The starting design was an 85-residue minibinder that laid three helices against a bacterial MOSC domain-containing protein.

Target: MQVDRVVALHLKPESGGVAPVKALDAVAGKGFVGDKCFGRRHRQVLFISSTHLEELGFDPGQLREQVTVTLPTLQSLPVGTIVAVGDVEFEIEQDCEPCSRMAQMMGEEPEAFIARSSFKRGMLMKVRTSGTIRIGDEVKILGASA

Starting binder: SFSALSRQEKRDLVNELRAEFRYLRRLRANGGRVSDADKAELRRAAQAAKDIPEEFMDYQEDYLSEAMRYGEAELDRFVREILSQ

Computed backbone of the complex, before any changes:
């Protein structure tokens, strides 16, 4: 059985940009320490499948995601599904809708980008448990929260 | 923070957010059929907002995603949040 893993991690500091990192410190209910999304009540973290990045023609981090995983079924998982990365648990909250500003940044027409990237643009997650995740950590689907 | 945006930039961001929400809702509801008028509105709104710094894109994707799940009242709340700063 093939094991799914973290292949890239990125941090989005308040100062701007998207920085590749080797590890991220998750805090339950808050997000990743040092990330601009830290402290959001919901949708603290964006996961994307490396399969979809490759299919769309992007490198890890280009869609401003923090966590890139080899999990090809990510976008088919229902809301409420618990995904473990190492010992840290994340809950799927919703599909990340593609946005016209991303299209503009990539030099694409908005409607064309939205059409090709719908349901492939990642999943917005909340952090359920605290801990550190690292590149290479195993990714497991633990099932629905309830 | 949205306080870093000018008044015009805030309105451009709000206009883009609303145009995209309408586009996505109709796209998802109509089996991928969207009018040429809706497409043109999205393109105009995106062009008007093109110079807003990329870090504000994270807020747009978050707000759109929540509004697509919970409805237009959530979008109206985000619009008020943007404009109030």
């Amino acid at each position: 059985m093939q094991v799914d893993r973290v292949v890239a991690l990125h941090l989005k500091p308040e100062s701007g940009g998207v920085a590749p990192v080797k590890a991220l410190d998750a805090v339950a209910g808050k997000g990743f320490v040092g990330d601009k999304c830290f402290g959001r009540r919901h949708r603290q973290v964006l996961f994307i499948s490396s399969t979809h990045l490759e299919e769309l023609g992007f490198d890890p981090g280009q869609l401003r995601e923090q966590v890139t995983v080899t999990l090809p079924t990510l976008q088919s998982l229902p809301v409420g599904t618990i995904v473990a990365v190492g010992d840290v648990e994340f809950e799927i909250e919703q599909d990340c809708e593609p946005c016209s500003r991303m299209a503009q940044m990539m030099g694409e027409e908005p409607e064309a980008f939205i059409a090709r990237s719908s349901f492939k643009r990642g999943m917005l997650m909340k952090v359920r448990t605290s801990g550190t995740i690292r590149i290479g950590d195993e990714v497991k689907i633990l099932g629905a929260s309830a | 923070s949205f306080s870093a945006l000018s008044r015009q930039e805030k309105r451009d961001l709000v206009n883009e957010l609303r145009a995209e929400f309408r586009y996505l809702r109709r796209l998802r509801a109509n089996g991928g059929r969207v009018s040429d008028a809706d497409k043109a509105e999205l393109r105009r709104a995106a062009q008007a907002a093109k110079d807003i710094p990329e870090e504000f894109m994270d807020y747009q994707e978050d707000y759109l995603s929540e509004a697509m799940r919970y409805g237009e009242a959530e979008l109206d709340r985000f619009v008020r949040e943007i404009l109030s700063q």

The binder's first helix ran along the target's E97 to R101 stretch, with binder E20 hydrogen bonded to S100. The second helix rested near target P110 and E111, and the third presented acidic side chains to target K12, K36, R40, R43, R64 and R121. All structures and binding outcomes here were computed, not measured. Each variant was compared with the parent sequence, the best design up to that point, and its mutations were kept only if it did better.

The first variant combined E to S at position 20 with L to K at position 64, and predicted affinity fell sharply. No reliable pose emerged. Binder E20 had hydrogen bonded to both the side chain and backbone of target S100, which a serine may be too short to do, while binder L64 had packed against target E97.

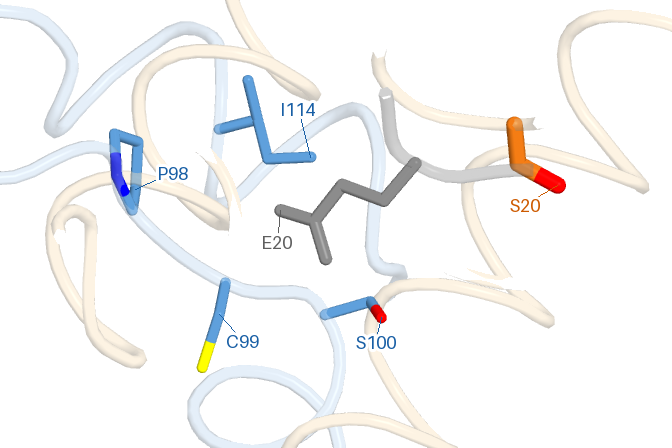
E to S at position 20 on the parent's pose, with the old side chain gray, the new one orange, and target P98, C99, S100 and I114 blue. Each close-up shows one of several predicted models, with close polar atoms joined by dashes; some don't hold up in repeat predictions, and the text doesn't count them.

For the complex, E to F at position 20 with S to N at position 65 was a strongly affinity-reducing change in the prediction. The binding mode was again uncertain. Phenylalanine cannot accept hydrogen bonds from target S100, though the second mutation also altered a contact residue, one bonded to target Q94 and E97.

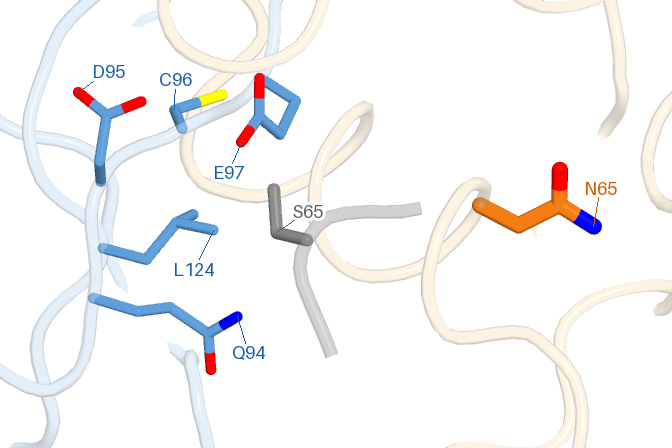
S to N at position 65 on the parent's pose, beside target Q94 to E97 and L124.

Grafting E to H at position 54 and M to N at position 68 onto the parent sequence left its predicted grip about the same. Binder H54 gave up a salt bridge to target R64 but packed against Q104 and M105, and binder N68 added a hydrogen bond to target E97. Gains and losses may have cancelled, and the parent was retained.

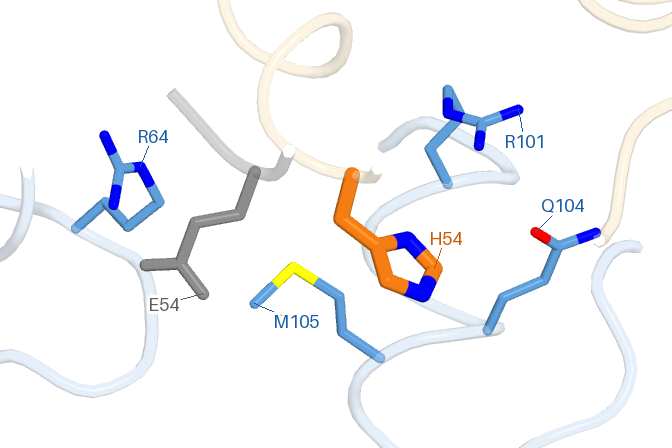
E to H at position 54, with target R64, R101, Q104 and M105.

With Y to E at position 59 and L to I at position 64, the computed verdict was severe impairment. Binder Y59 had lain against target K36, and L64 against target E97. Isoleucine branches close to the backbone and might fit this helix less well, but without a trustworthy pose that was conjecture.

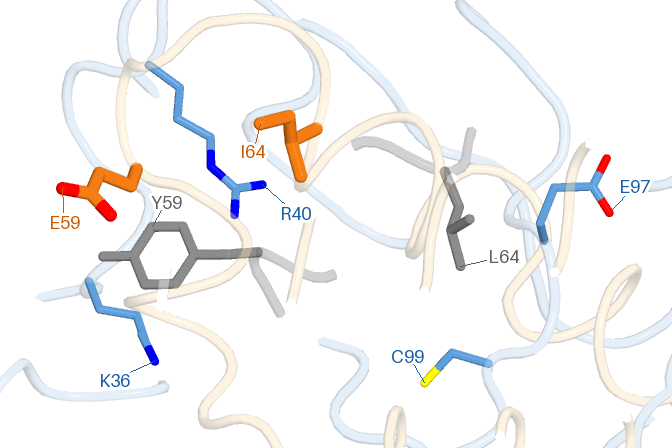
Y to E at position 59 and L to I at position 64 on the parent's pose, near target K36, R40, E97 and C99.

Next came E to T at position 20 with K to Y at position 50, which greatly lowered expected affinity. The binder had no well-defined placement. Its K50 had only grazed target Q104, so the likelier cause was threonine lacking the reach and charge that glutamate brought to target S100.

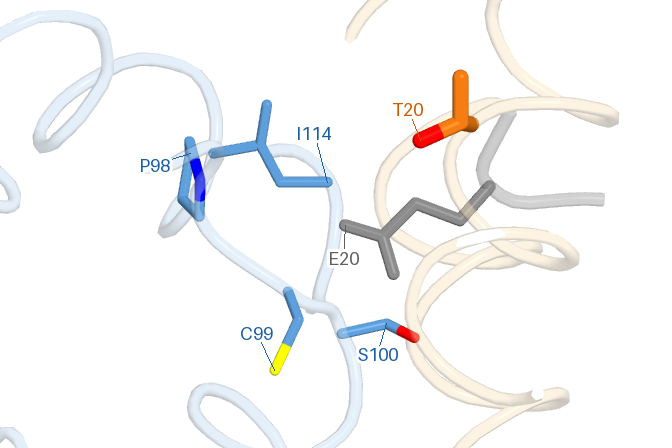
E to T at position 20 on the parent's pose, with target P98, C99, S100 and I114.

The variant pairing R to S at position 28 with A to E at position 49 was predicted to bind more weakly. Its pose was unreliable. Binder R28 had formed a salt bridge with target E97, hydrogen bonded to S118 and packed on F119, a span serine could hardly cover. Binder A49 had bonded to target R101 through its backbone, so the effect of a larger side chain there was unclear.

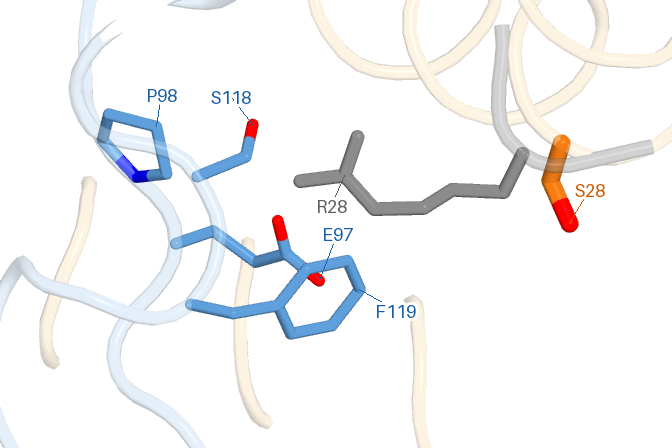
R to S at position 28 on the parent's pose, facing target E97, P98, S118 and F119.

Introducing E to L at position 16, E to F at position 20 and P to E at position 53 loosened the modelled grip drastically. No convincing complex formed. Both original glutamates had hydrogen bonded to target S100, and hydrophobic replacements would presumably leave it unpartnered. Binder P53 had also offered its backbone to target R101.

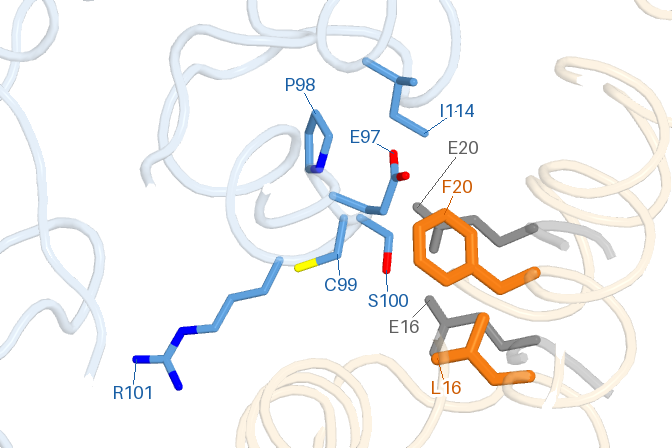
E to F at position 20 and E to L at position 16, near target E97 to R101 and I114.

When R to E at position 28, E to K at position 66 and R to Y at position 69 went in together, predicted binding was impaired. Binder E28 found no stable partner, K66 put a positive charge beside target R43 where there had been a salt bridge, and Y69 lost the hydrogen bond to the backbone of target E93. Both charge reversals plausibly worked against the target's own charges.

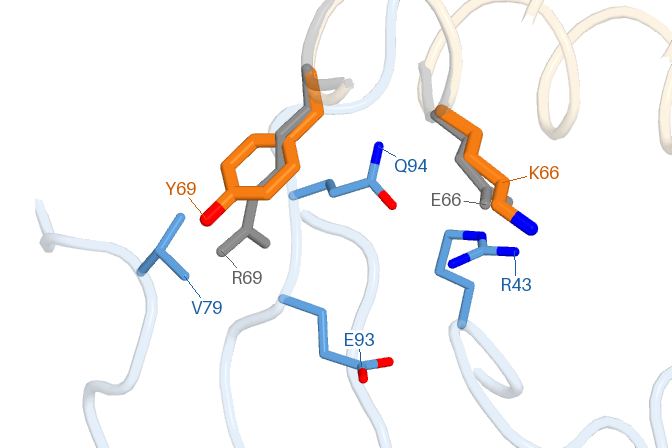
E to K at position 66 and R to Y at position 69, with target R43, V79, E93 and Q94.

Changing E to R at position 16 and E to L at position 20 cut predicted affinity steeply. The pose could not be trusted. Leucine has no polar group for target S100, and arginine would bring like charge toward target R101.

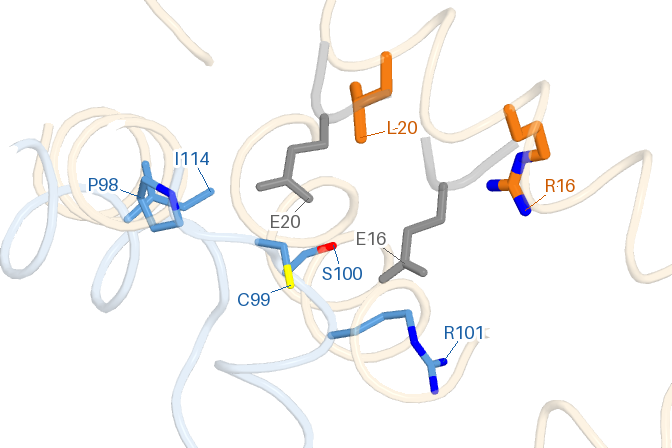
E to L at position 20 and E to R at position 16 on the parent's pose, near target P98 to R101 and I114.

In the modelled complex, E to D at position 61 with E to P at position 66 was heavily affinity-reducing. No clear binding mode remained. The binder's glutamates had paired with target R121 and R43, respectively. Aspartate may have fallen short of its partner, and proline both removes a charge and tends to break a helix.

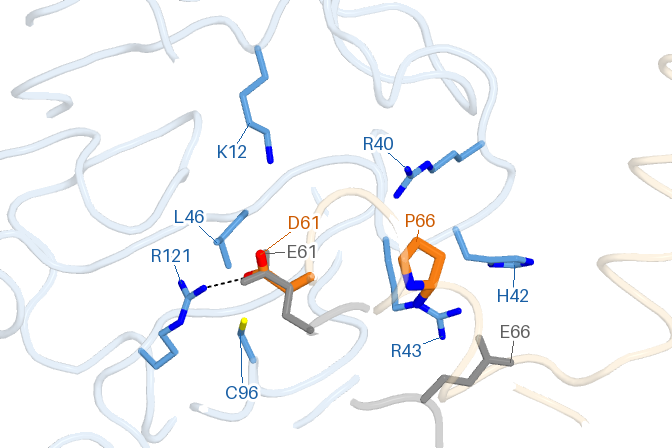
E to D at position 61 and E to P at position 66, with target residues including R40, R43, C96 and R121.

Placing L to H at position 64 and R to W at position 69 on the parent sequence weakened its expected hold considerably. The placement was uncertain, but the rings may have been poor substitutes for a leucine packed against target E97 and an arginine bonded to the backbone of target E93.

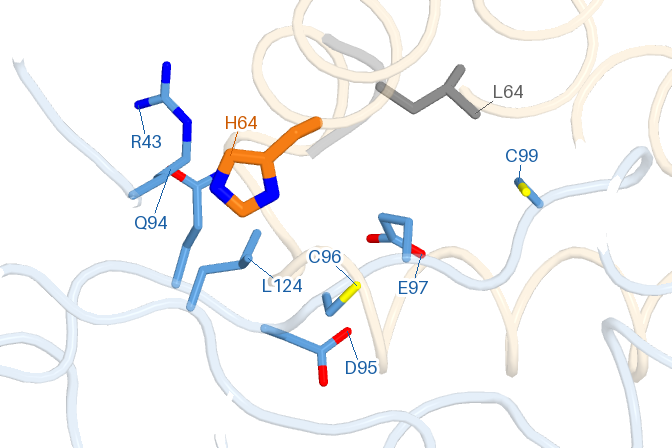
L to H at position 64 on the parent's pose, near target R43, Q94 to E97, C99 and L124.

For E to Y at position 20, D to L at position 58 and D to H at position 62, the prediction was major impairment. There was no dependable pose. Binder D58 had formed salt bridges with target K12, K36 and R64, and binder D62 with target R40 and R43. Since the glutamate facing target S100 went too, no single loss could be blamed.

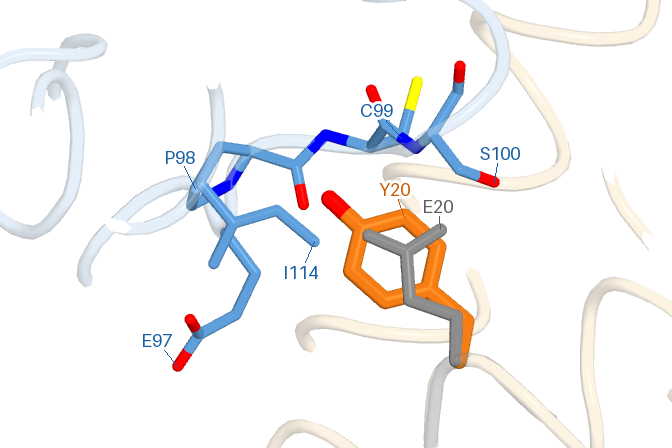
E to Y at position 20 on the parent's pose, with target E97 to S100 and I114.

Combining E to R at position 16, E to Q at position 55 and D to W at position 58 lowered computed affinity. The binder shifted on the target. Its R16 hydrogen bonded to target S100 and Q104, but Q55 lost touch with target K36, and W58 exchanged salt bridges for packing on target R64 and M105. Backbone bonds from binder A49 and I52 to target R101 disappeared, perhaps because the tryptophan's bulk displaced the binder.

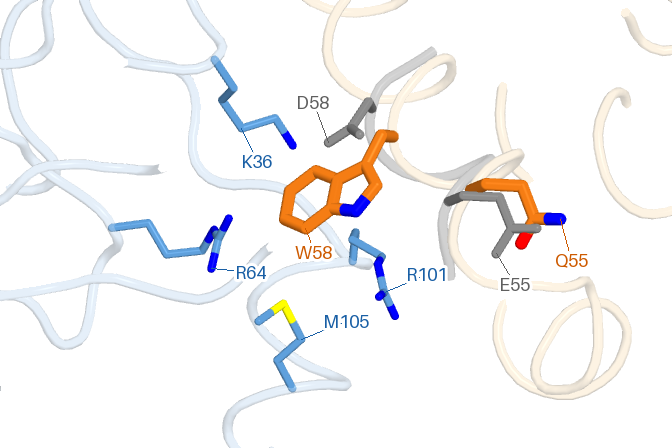
D to W at position 58 and E to Q at position 55, with the old binder laid onto the new pose, near target K36, R64, R101 and M105.

The variant with M to E at position 57 and S to N at position 65 was predicted to be strongly affinity-enhancing. Binder E57 retained methionine's packing on target C99, R101, M102 and M105 and formed a salt bridge with R64, apparently suiting a site that is both greasy and basic. Binder N65 kept the bonds to target Q94 and E97 and added packing on C96 and L124. Its earlier poor showing therefore probably reflected the accompanying mutation at position 20. This variant became the parent sequence.

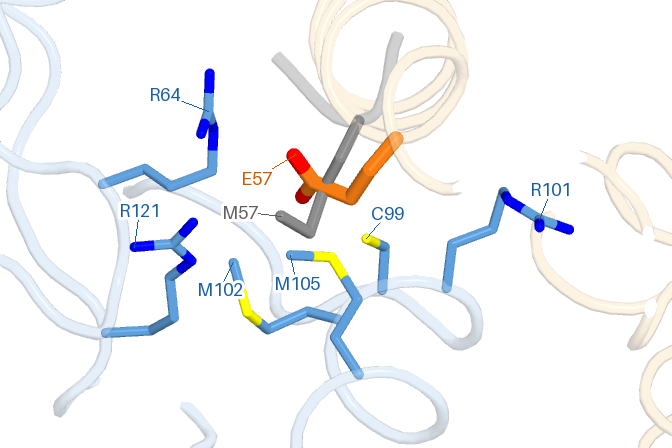
M to E at position 57, with target R64, C99, R101, M102, M105 and R121.

Grafting N to I at position 65 and E to Q at position 66 onto that parent loosened its predicted grip markedly. Binder I65 still packed on target L124 but lost the hydrogen bond to the E97 backbone, and binder Q66 touched target R43 without a salt bridge. Packing alone seemed not to replace these polar contacts.

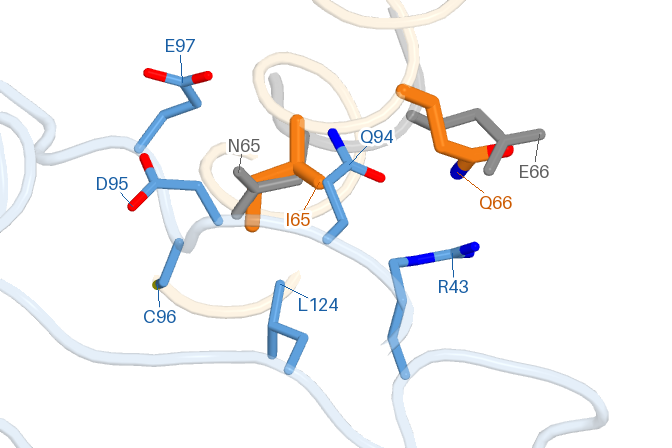
N to I at position 65 and E to Q at position 66, beside target R43, Q94 to E97 and L124.

With L to Y at position 27, I to V at position 52 and Y to E at position 59, the computed verdict was improvement. Binder Y27 packed on target I114 and A115, a hydrophobic patch the leucine had hardly reached. V52 preserved the contacts with target R101, and E59 formed a salt bridge with target K36, where the tyrosine no longer made steady contact. In hindsight, this pointed to isoleucine at binder position 64 as the problem when E59 first appeared. All three mutations were carried forward.

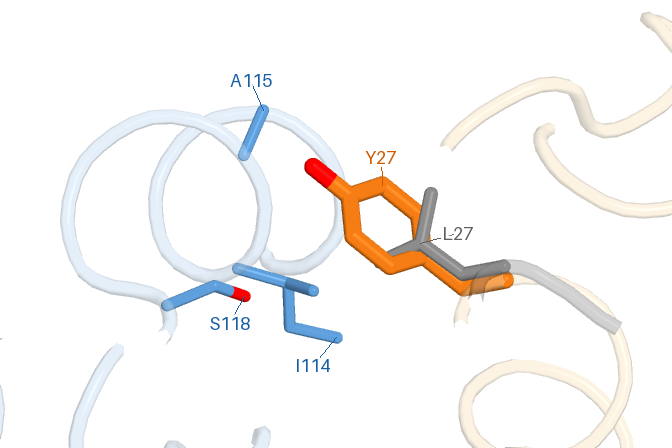
L to Y at position 27, with target I114, A115 and S118.

Changing D to L at position 58 and Q to F at position 60 raised predicted affinity. Binder L58 surrendered its salt bridges and packed on target K36, C37 and R40, while F60 extended the packing at position 60 from target R101 to C99 as well. The aspartate was evidently dispensable in this setting, perhaps because nearby binder E57 and E59 now supplied negative charge. Both mutations entered the parent sequence.

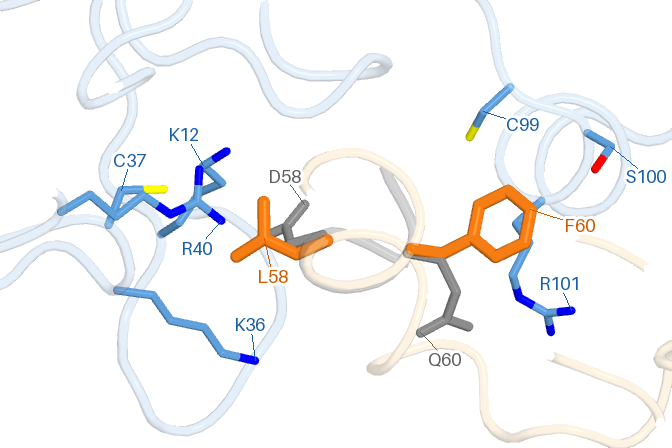
D to L at position 58 and Q to F at position 60, with target K12, K36, C37, R40 and C99 to R101.

The pairing of K to F at position 39 with F to L at position 60 was modelled as sharply affinity-reducing. Binder F39 packed on target P110 as well as E111, but removed a positive charge beside that glutamate. Binder L60 left target C99 and only brushed R101, suggesting that leucine was too small to replace the ring.

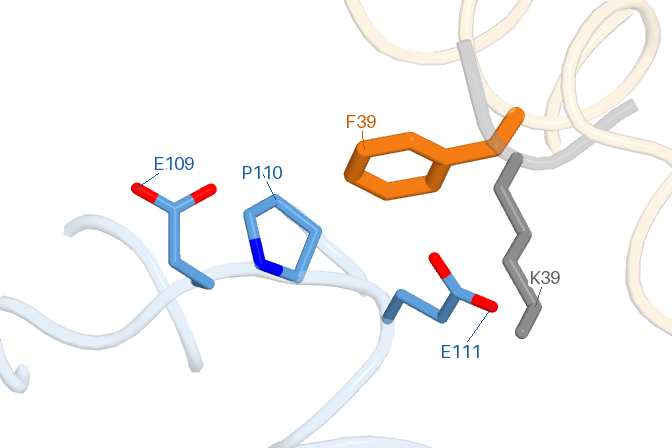
K to F at position 39, with target E109, P110 and E111.

Adding A to M at position 46 and F to Y at position 60 weakened the expected grip. Binder M46 packed on target S100 and P110, and Y60 kept the phenylalanine's partners, so these contacts alone did not explain the drop. Binder L42 and R43 lost their packing on target P110, possibly crowded out by the methionine.

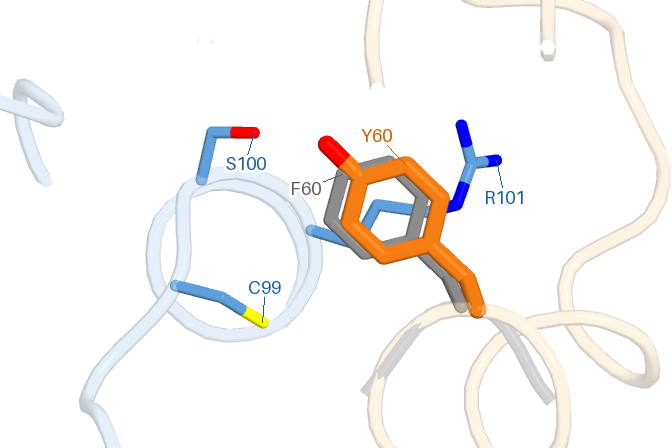
F to Y at position 60, with target C99, S100 and R101.

The best design was thus the parent sequence carrying Y27, V52, E57, L58, E59, F60 and N65. Its modelled interface was well defined, and it was predicted to bind far better than the start.

Final binder: SFSALSRQEKRDLVNELRAEFRYLRRYRANGGRVSDADKAELRRAAQAAKDVPEEFELEFEDYLNEAMRYGEAELDRFVREILSQ

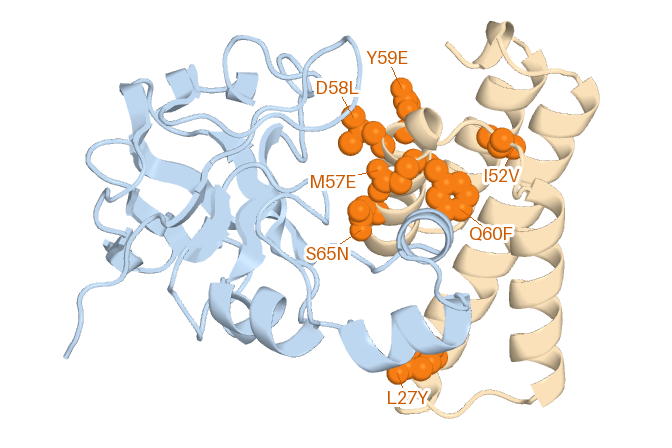
The final complex, with the target pale blue, the binder pale orange and the side chains that differ from the start as orange spheres.

Because the mutations came in groups, the preferences at individual positions are inferences. The predictions favored a binder built around the target's E97 to R101 stretch, with glutamate at binder position 20 for S100, arginine at 28 for E97, leucine at 64 near C99, and phenylalanine at 60 against C99 and R101. Every variant replacing E20 or L64 fared far worse, even with the conservative isoleucine at 64.

Around that centre, they favored acidic residues at binder positions 57, 61, 62 and 66 for target R64, R121, R40 and R43. Asparagine at 65 combined hydrogen bonding with packing, tyrosine at 27 covered target I114 and A115, and leucine at 58 lay against target K36, C37 and R40. They argued against reversing the charges at binder positions 28 and 66, putting proline in the third helix, shrinking the ring at 60, or adding bulk such as methionine at 46 or tryptophan at 58.